# Fitting a nanobody to a DUF434 domain

A protein surface that mixes oily and charged groups poses a double problem. A binder gains by covering the hydrocarbon, but any polar group it strips of water needs a new partner. The target here, a DUF434 domain-containing protein from Eubacteriales, offers such a site, with nonpolar, acidic and basic residues spread over strands, loops and helices.

All structures and binding outcomes here come from computer prediction, and none from experiment.

Target sequence: MAKISRRGFDENDKRWFSDKELMKLKKAKEEVEWLINRDYKIEPVVNFVSNKYQFSIRQRDAIKRSVCSYKKKMIRESKKLPIDKVSEGTIYIDGFNLIITLEVALSKGTLIIGTDENIRDLAGLRGTYKIIDKTEEALNLIGMFFNEYDPSEVIFYLDSPVSNSGNLKYKILDHTKNWKFNTDVVLVNNADIILDKLDRVVSSDAAIIDKCISYFNIAKEIIDKYIQEANIIDLNT

Starting nanobody: EVQLVESGGGLVQAGGSLRLSCVASGITLGDSSLAWYRQPPGNERDWVATIGKGGTNYADSVKGRFTVSRDNAKNTLYLQMNSLEPEDTATYYCWDPRRVIWGQGTLVTVSS

Here is the predicted structure of the unmutated complex.
Amino acid sequence: MAKISRRGFDENDKRWFSDKELMKLKKAKEEVEWLINRDYKIEPVVNFVSNKYQFSIRQRDAIKRSVCSYKKKMIRESKKLPIDKVSEGTIYIDGFNLIITLEVALSKGTLIIGTDENIRDLAGLRGTYKIIDKTEEALNLIGMFFNEYDPSEVIFYLDSPVSNSGNLKYKILDHTKNWKFNTDVVLVNNADIILDKLDRVVSSDAAIIDKCISYFNIAKEIIDKYIQEANIIDLNT
Amino acid sequence: EVQLVESGGGLVQAGGSLRLSCVASGITLGDSSLAWYRQPPGNERDWVATIGKGGTNYADSVKGRFTVSRDNAKNTLYLQMNSLEPEDTATYYCWDPRRVIWGQGTLVTVSS
């Protein structure tokens, strides 16, 4: 049985994302986006601006997850499918991306909504994963969402090198065996290079959605509908 | 149960064209994504193209020269290859990402 835990929760986030710090982060975000819209590379720009404001690592990561160029925003928007299209075929899920984002939401960990409207966590997967009490709850919410929209099939892709990926596969298959639509879990060496070539992908990962044929913003839909208590930070105002 | 069978490979001169076919059985096209990969002699398999329900995607090296399409009535995936170059010499495979299965491959040799 999984241990009770709060994925992605950090007590210091109250400090890093206080009202005073949010004002600085919003100003910094504008400065970063002004530069990246002029074809400056994102990593040097984020580093330069974050050093000016003396941001913590968590604040710097939040900026990185929040920004995108206007060109990238328009490309991502052009690929985004309306949710009522979920019923039209197979859904290909970036498994760790979706599940971890929902676990963070359920844990009241910090989530960032980007300029591209995708929700991203600060937890980060670093080659290790542990099943927690929120894991089964996240899977239940995924099932509730898809039960309403009725896809023909849902395929989860998991990175096999991540520890516990096999245990998560088993957990998903056991949890989903009574779902009304076909579900499978595929372990692969690198899920990103498969998903970034497909259509009807579920992921908020910029590297995937910039290259894929089309995608759904399902994490945001699930959080908005079912996880009203999620800690979502919006730097776009 | 799912089988993918490629055909249409052969020897062609540079600048020429070939059309590859992949017949799927045990799966109905239209709701599934399928891809073409190729393996040049002595190298790893490289992605070439994907066709899904709502669109297509191509590797930069083949964009504008290759076209992927399907015929659902024949349950068949096609790869039209134009303006072939010697660097296109490879065994071409179709691939089903849902089951991670490959066809047996069809050899394309492009001579100068």
């Amino acid at each position: 049985m999984a241990k009770i835990s709060r994925r992605g929760f950090d007590e210091n986030d109250k400090r890093w994302f206080s009202d005073k710090e949010l004002m600085k982060l919003k100003k910094a975000k504008e400065e970063v986006e002004w530069l990246i819209n002029r074809d400056y590379k994102i990593e040097p720009v984020v580093n330069f601006v974050s050093n000016k404001y003396q941001f913590s690592i968590r604040q710097r990561d939040a900026i990185k997850r929040s920004v995108c160029s206007y060109k990238k925003k328009m490309i991502r928007e052009s690929k985004k499918l309306p949710i009522d299209k979920v019923s039209e075929g197979t859904i290909y899920i970036d498994g760790f991306n979706l599940i971890i984002t929902l676990e963070v939401a359920l844990s009241k960990g910090t989530l960032i909504i980007g300029t591209d409207e995708n929700i991203r966590d600060l937890a980060g997967l670093r080659g290790t994963y542990k099943i927690i009490d929120k894991t089964e709850e996240a899977l239940n919410l995924i099932g509730m969402f898809f039960n309403e929209y009725d896809p023909s099939e849902v395929i989860f892709y998991l990175d096999s090198p991540v520890s516990n990926s096999g245990n998560l596969k088993y957990k998903i298959l056991d949890h989903t065996k009574n779902w009304k639509f076909n579900t499978d879990v595929v372990l692969v060496n690198n899920a990103d290079i498969i998903l970034d070539k497909l259509d009807r992908v579920v992921s908020s990962d910029a590297a995937i959605i910039d290259k894929c044929i089309s995608y759904f913003n399902i994490a945001k839909e699930i959080i908005d509908k079912y996880i009203q208590e999620a800690n979502i930070i919006d730097l776009n105002t | 149960e799912v089988q993918l069978v490629e055909s249409g490979g052969g020897l062609v001169q540079a600048g020429g064209s070939l059309r590859l076919s992949c017949v799927a059985s045990g799966i109905t096209l239209g709701d599934s994504s399928l891809a073409w990969y190729r393996q040049p002699p002595g190298n790893e398999r490289d992605w070439v193209a994907t066709i899904g329900k709502g669109g297509t995607n191509y590797a930069d090296s083949v964009k504008g020269r290759f076209t992927v399409s399907r015929d659902n009535a024949k349950n068949t995936l096609y790869l039209q290859m134009n303006s072939l170059e010697p660097e296109d010499t490879a065994t071409y495979y179709c691939w089903d990402p849902r089951r991670v299965i490959w066809g047996q491959g069809t050899l394309v040799t492009v001579s100068s």

Numbering runs sequentially along each chain rather than following an antibody scheme. Every swap is in the binder, whose loops are CDR1, CDR2 and CDR3. Each variant is compared with the parent sequence, the best design up to that point.

## 1. S32A

With S32A in CDR1, predicted binding is improved. Serine and alanine both only graze the target's Y92, but binder S33 now reaches target L198, and binder K53 meets target R200. Removing the hydroxyl may let the loops settle differently. This variant becomes the parent sequence.

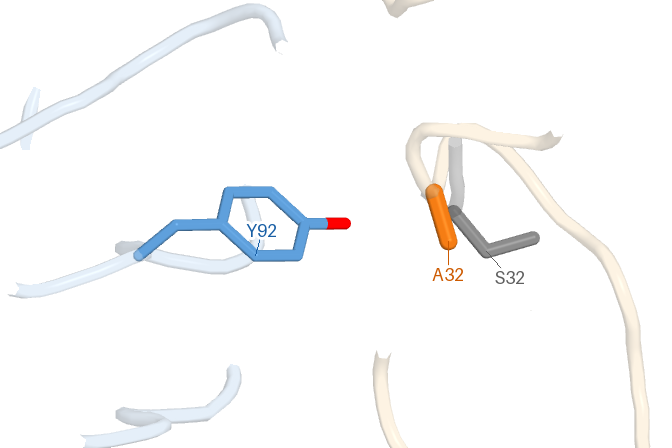
S32A beside target Y92, with the old side chain gray, the new one orange and target residues blue. In every panel, a dashed line is a polar contact in that particular model; a bond that most other predictions lack is treated as absent in the text.

## 2. G52F and G55K

Swapping in G52F and G55K in CDR2 leaves predicted binding greatly reduced. Both glycines lie in light contact with target D199 and I213. The variant docks differently, with F52 against target E153 and N182, and K55 brushing target S87 and S152. The original arrangement may lack room for these side chains. The parent sequence stays.

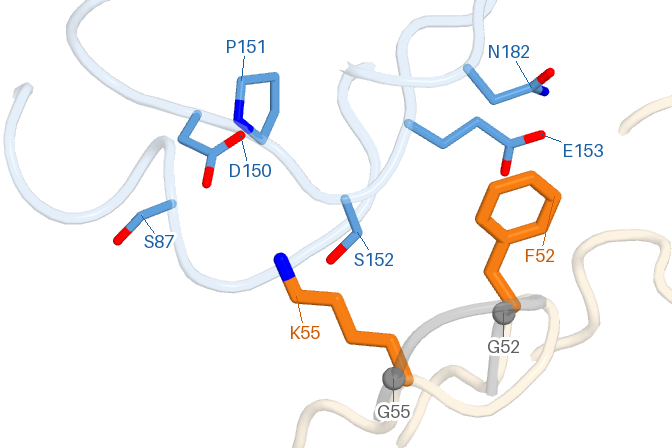
G52F and G55K near target S87, S152, E153 and N182, with the old binder laid onto the new pose.

## 3. T50A, G54E, T56D and R98Y

Predicted binding is sharply reduced by T50A, G54E and T56D in CDR2 with R98Y in CDR3, and no reliable placement emerges. In the parent sequence, T50 hydrogen-bonds to the target's K197 backbone and touches K197, L198 and I213, while R98 forms a salt bridge with target E153. The swaps remove both side chains and add acids near target D199. Any of this could matter, and none is kept.

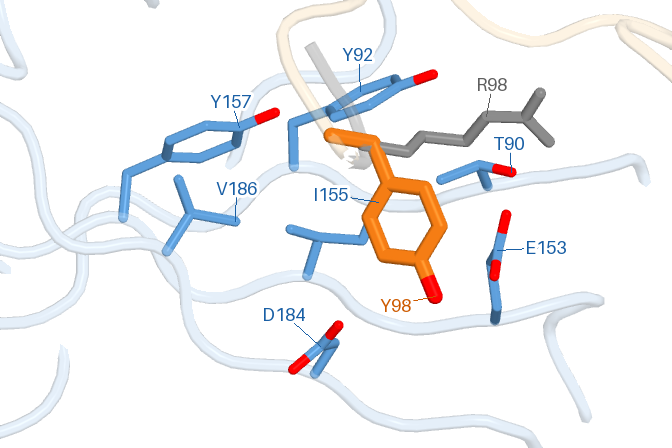
R98Y among target T90, Y92, E153, I155 and Y157.

## 4. K53R, G55A, N57S and R98L

Combining K53R, G55A and N57S in CDR2 with R98L gives much reduced predicted binding. The complex is too uncertain to read. Leucine cannot replace the charge pairing with target E153, and serine may be too short for the hydrogen bond that N57 makes to the target's K211 backbone. The set is discarded.

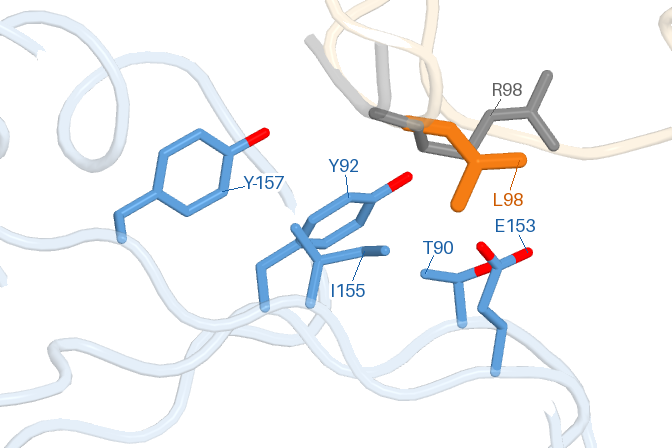
R98L near target T90, Y92, E153, I155 and Y157.

## 5. G52H and N57S

For G52H with N57S, predicted binding is reduced. The nanobody moves to another pose, where H52 rests on target S152 and S57 skims target E88. Position 57 thereby gives up the target's K211 and I213. Either a crowded position 52 or a shortened 57 could be responsible, and neither is adopted.

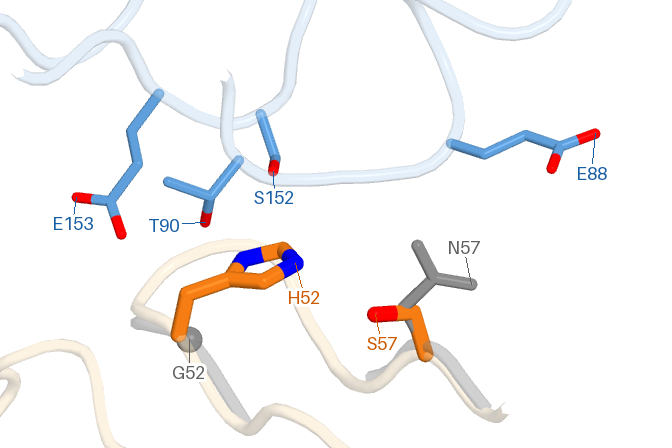
N57S and G52H near target E88, T90, S152 and E153, with the old binder laid onto the new pose.

## 6. S33A and V100I

S33A in CDR1 and V100I in CDR3 together bring improved predicted binding. A33 keeps its backbone hydrogen bond and packing with target Y92, but loses contact with target L198 and D199. Isoleucine, one carbon larger than valine, covers target V188 as well as V186. Elsewhere, K53 leaves target R200 and G54 loses its backbone bond to target D199. Better nonpolar packing may outweigh these losses, though the swaps are not tested apart. Both enter the parent sequence.

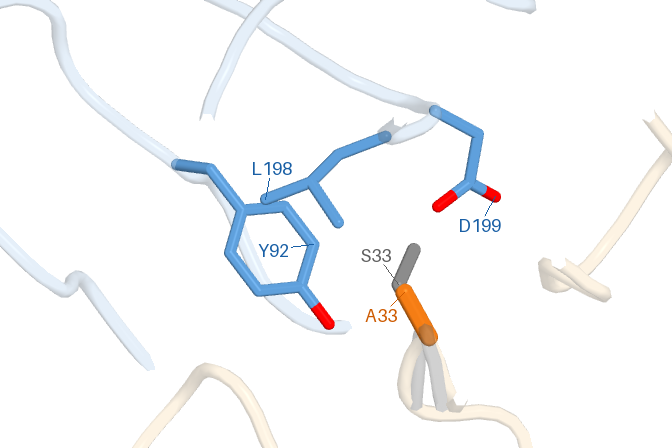
S33A beside target Y92, L198 and D199.

## 7. G54F and T56I

With G54F and T56I in CDR2, predicted binding is essentially unchanged. F54 lies against target E88, and K53 gains a hydrogen bond to that residue's backbone. I56 grazes target I213, as threonine does. Position 54 evidently has room, but an aromatic ring may gain little beside a carboxylate. The parent sequence is retained.

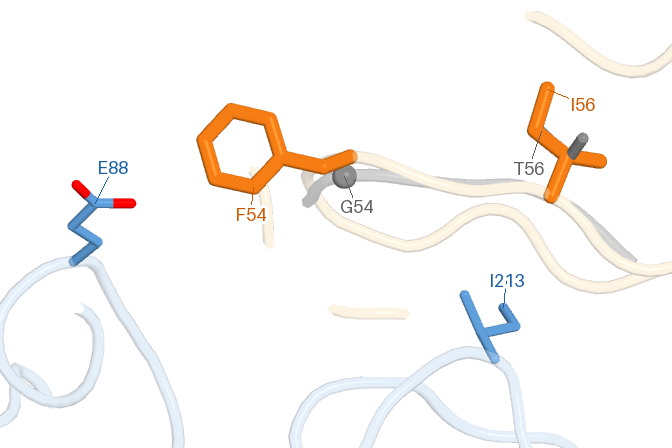
G54F and T56I with target E88 and I213.

## 8. T56I and N57Y

Pairing T56I with N57Y leaves predicted binding strongly reduced. Y57 still touches target I213 but lacks the hydrogen bond to the target's K211 backbone, and I56 makes no lasting contact. T50 loses its packing against target K197 and L198, although I100 gains target I194. Since T56I is tolerated in variant 7, the bulky tyrosine is the likelier cause. Both swaps are dropped.

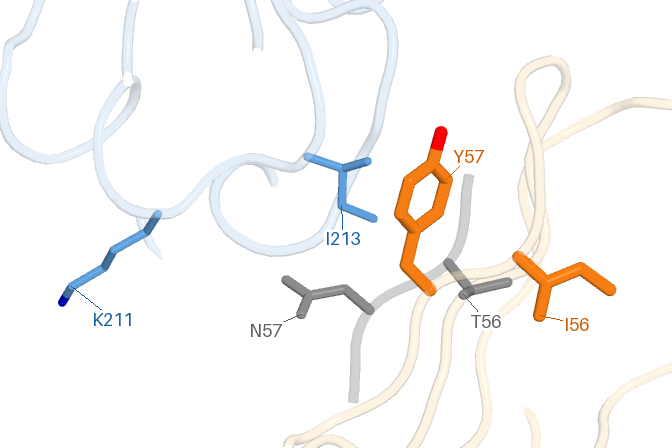
N57Y and T56I near target K211 and I213.

## 9. G52D and K53Q

Predicted binding is greatly reduced when G52D accompanies K53Q. The pose shifts, with D52 bonding to the target's T90 backbone and Q53 meeting target S152. Framework residues Y37 and W47 find new contacts, but the hydrogen bonds from A33 to target Y92 and from T50 to target K197 disappear. Bulk or charge at 52 may push the loop away from target D199. Neither swap is carried forward.

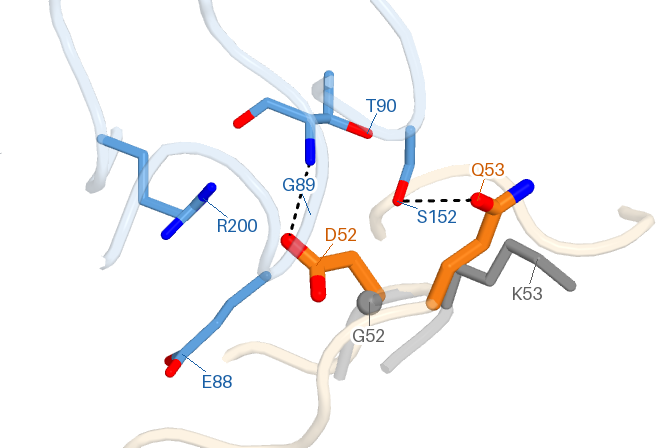
G52D and K53Q near target E88, T90 and S152, with the old binder laid onto the new pose.

## 10. A33S and K53R

Restoring serine with A33S while adding K53R yields much reduced predicted binding. Yet contacts multiply: S33 regains target L198 and D199, G54 bonds again to D199, and R53 forms a salt bridge with target E88. The arginine also comes close to the like charge of target R200. Repulsion and the cost of dehydrating polar groups may outweigh the new bonds. The parent sequence stands.

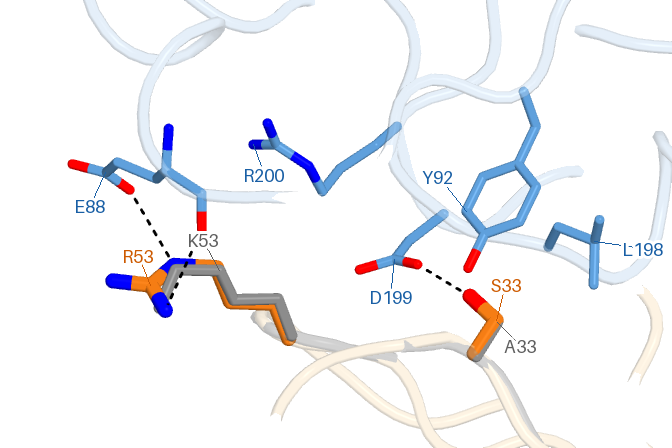
K53R and A33S among target E88, Y92, L198, D199 and R200.

## 11. A33F and W95F

A33F, together with W95F in CDR3, leaves predicted binding severely reduced, without a dependable pose. A ring at 33 may crowd target Y92, while the smaller ring at 95 may fall short of target I194, which tryptophan touches. The pair is set aside.

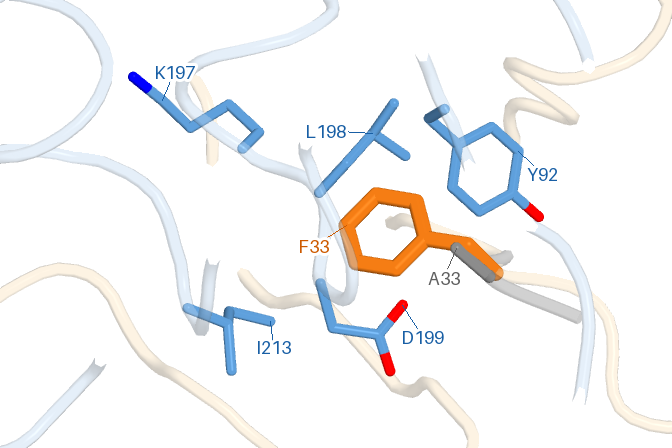
A33F near target Y92, K197, L198, D199 and I213.

## 12. A33D, K53G, W95F and R98A

Under A33D, K53G, W95F and R98A, predicted binding is reduced. D33 holds on to target Y92 but brings negative charge near target D199. G53 keeps its backbone bond to D199, whereas F95 loses target I194. A98 trades the salt bridge with target E153 for contacts with target I155 and Y157. Repulsion and lost contacts may share the blame, and the parent sequence remains.

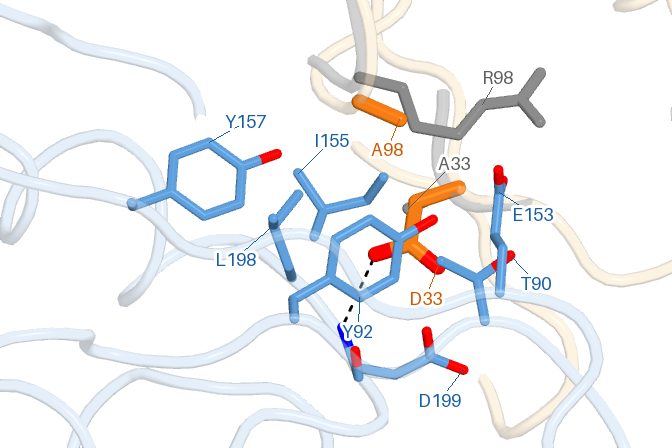
R98A and A33D with target Y92, E153, I155, Y157 and D199.

## 13. A33P, K53V, N57K and I100V

The set A33P, K53V, N57K and I100V gives sharply reduced predicted binding and no trustworthy complex. Proline lacks a backbone NH, which could disrupt bonding to target Y92. Lysine replaces the amide that meets target K211, and valine may surrender target V188. The causes cannot be separated, and none of the swaps is kept.

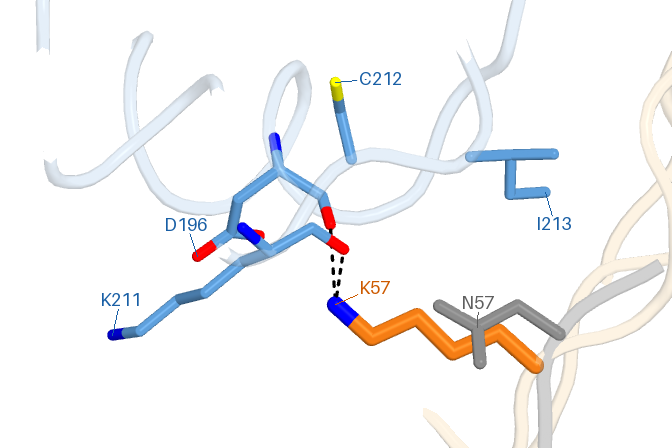
N57K near target D196, K211, C212 and I213.

## 14. N57Q

N57Q alone leaves predicted binding about the same. Glutamine offers the same amide on a longer arm, preserving both the hydrogen bond to the target's K211 backbone and the contact with target I213. The parent sequence keeps asparagine.

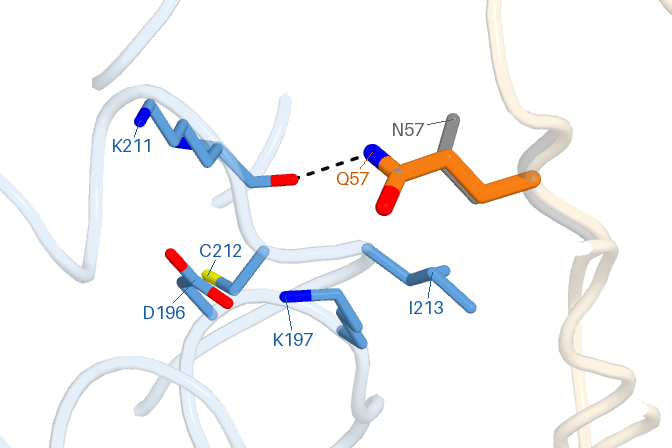
N57Q beside target D196, K211, C212 and I213.

## 15. T50S, G52H, G55M and I100E

Predicted binding is heavily reduced with T50S, G52H, G55M and I100E. No convincing pose is found, so explanations are tentative. Serine lacks threonine's methyl group, both glycines give way to bulk, and glutamate puts charge where isoleucine meets target V186 and V188. The variant is not retained.

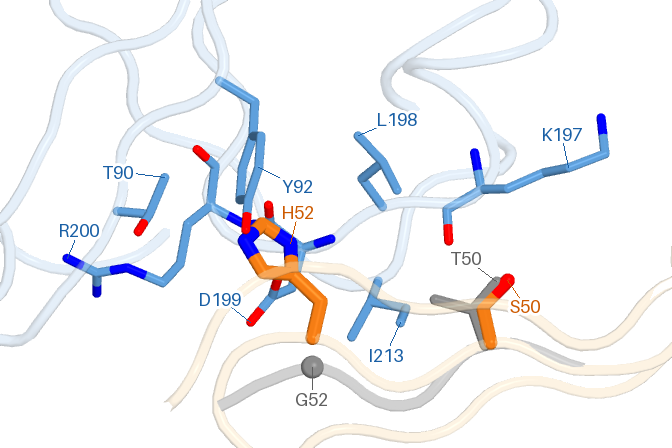
G52H and T50S near target Y92, K197, L198, D199 and I213, with the variant laid onto the earlier design's pose.

## 16. D31N, K53A, G54T and N57Q

With D31N in CDR1 and K53A, G54T and N57Q in CDR2, predicted binding is improved. D31 has no stable contact, but neutral N31 hydrogen-bonds to the target's E88 backbone. A53 lets go of E88 while keeping its backbone bond to target D199. Where glycine only grazes D199, T54 hydrogen-bonds to target D199 and S214 and nestles against target L81 and R200. Q57 preserves the contacts of asparagine.

Because N57Q alone changes little, the gain probably lies among the other swaps. All are carried forward.

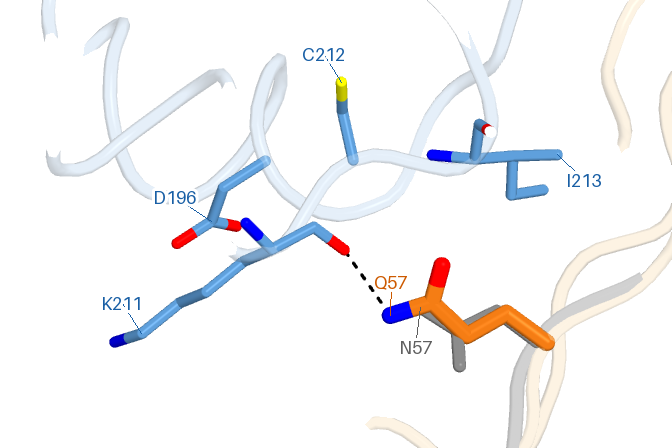
N57Q with target D196, K211, C212 and I213.

## What this target asks of a binder

Variant 16 is the best design overall, with a confidently modelled interface and predicted binding greatly improved over the start. It carries D31N, S32A, S33A, K53A, G54T, N57Q and V100I.

Final nanobody: EVQLVESGGGLVQAGGSLRLSCVASGITLGNAALAWYRQPPGNERDWVATIGATGTQYADSVKGRFTVSRDNAKNTLYLQMNSLEPEDTATYYCWDPRRIIWGQGTLVTVSS

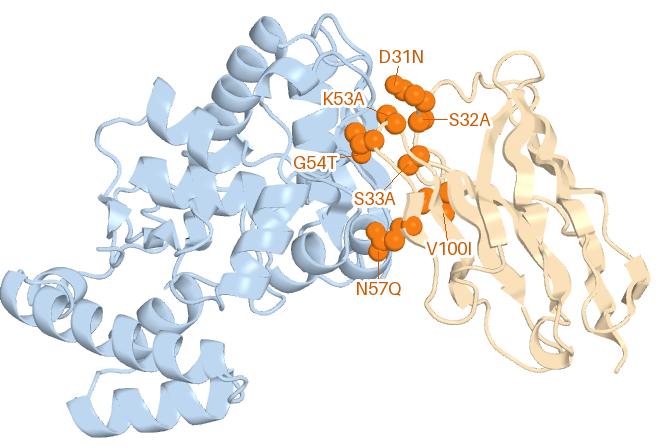
The final complex, with the target pale blue, the binder pale orange and side chains that differ from the start as orange spheres.

The predictions favor compact, uncharged residues in CDR1: asparagine at 31 for the target's E88 backbone, and alanines at 32 and 33 beside target Y92.

In CDR2 they favor neutral hydrogen-bonding groups. T50 meets the target's K197 backbone, next to framework W47, which lies against the same residue. A53 and T54 engage target D199, and an amide at 57, either asparagine or glutamine, reaches the target's K211 backbone.

In CDR3 they favor nonpolar coverage, with W95 on target I194, P97 on target L198 and I100 on target V186 and V188. R98 supplies the positive partner for target E153.

The predictions discourage replacing the glycines at 52 and 55, placing a ring or proline at 33, and losing the amide at 57. They also argue against like charges beside target D199 or R200. Most of these lessons rest on combined swaps, so they are tendencies rather than proven effects of single residues.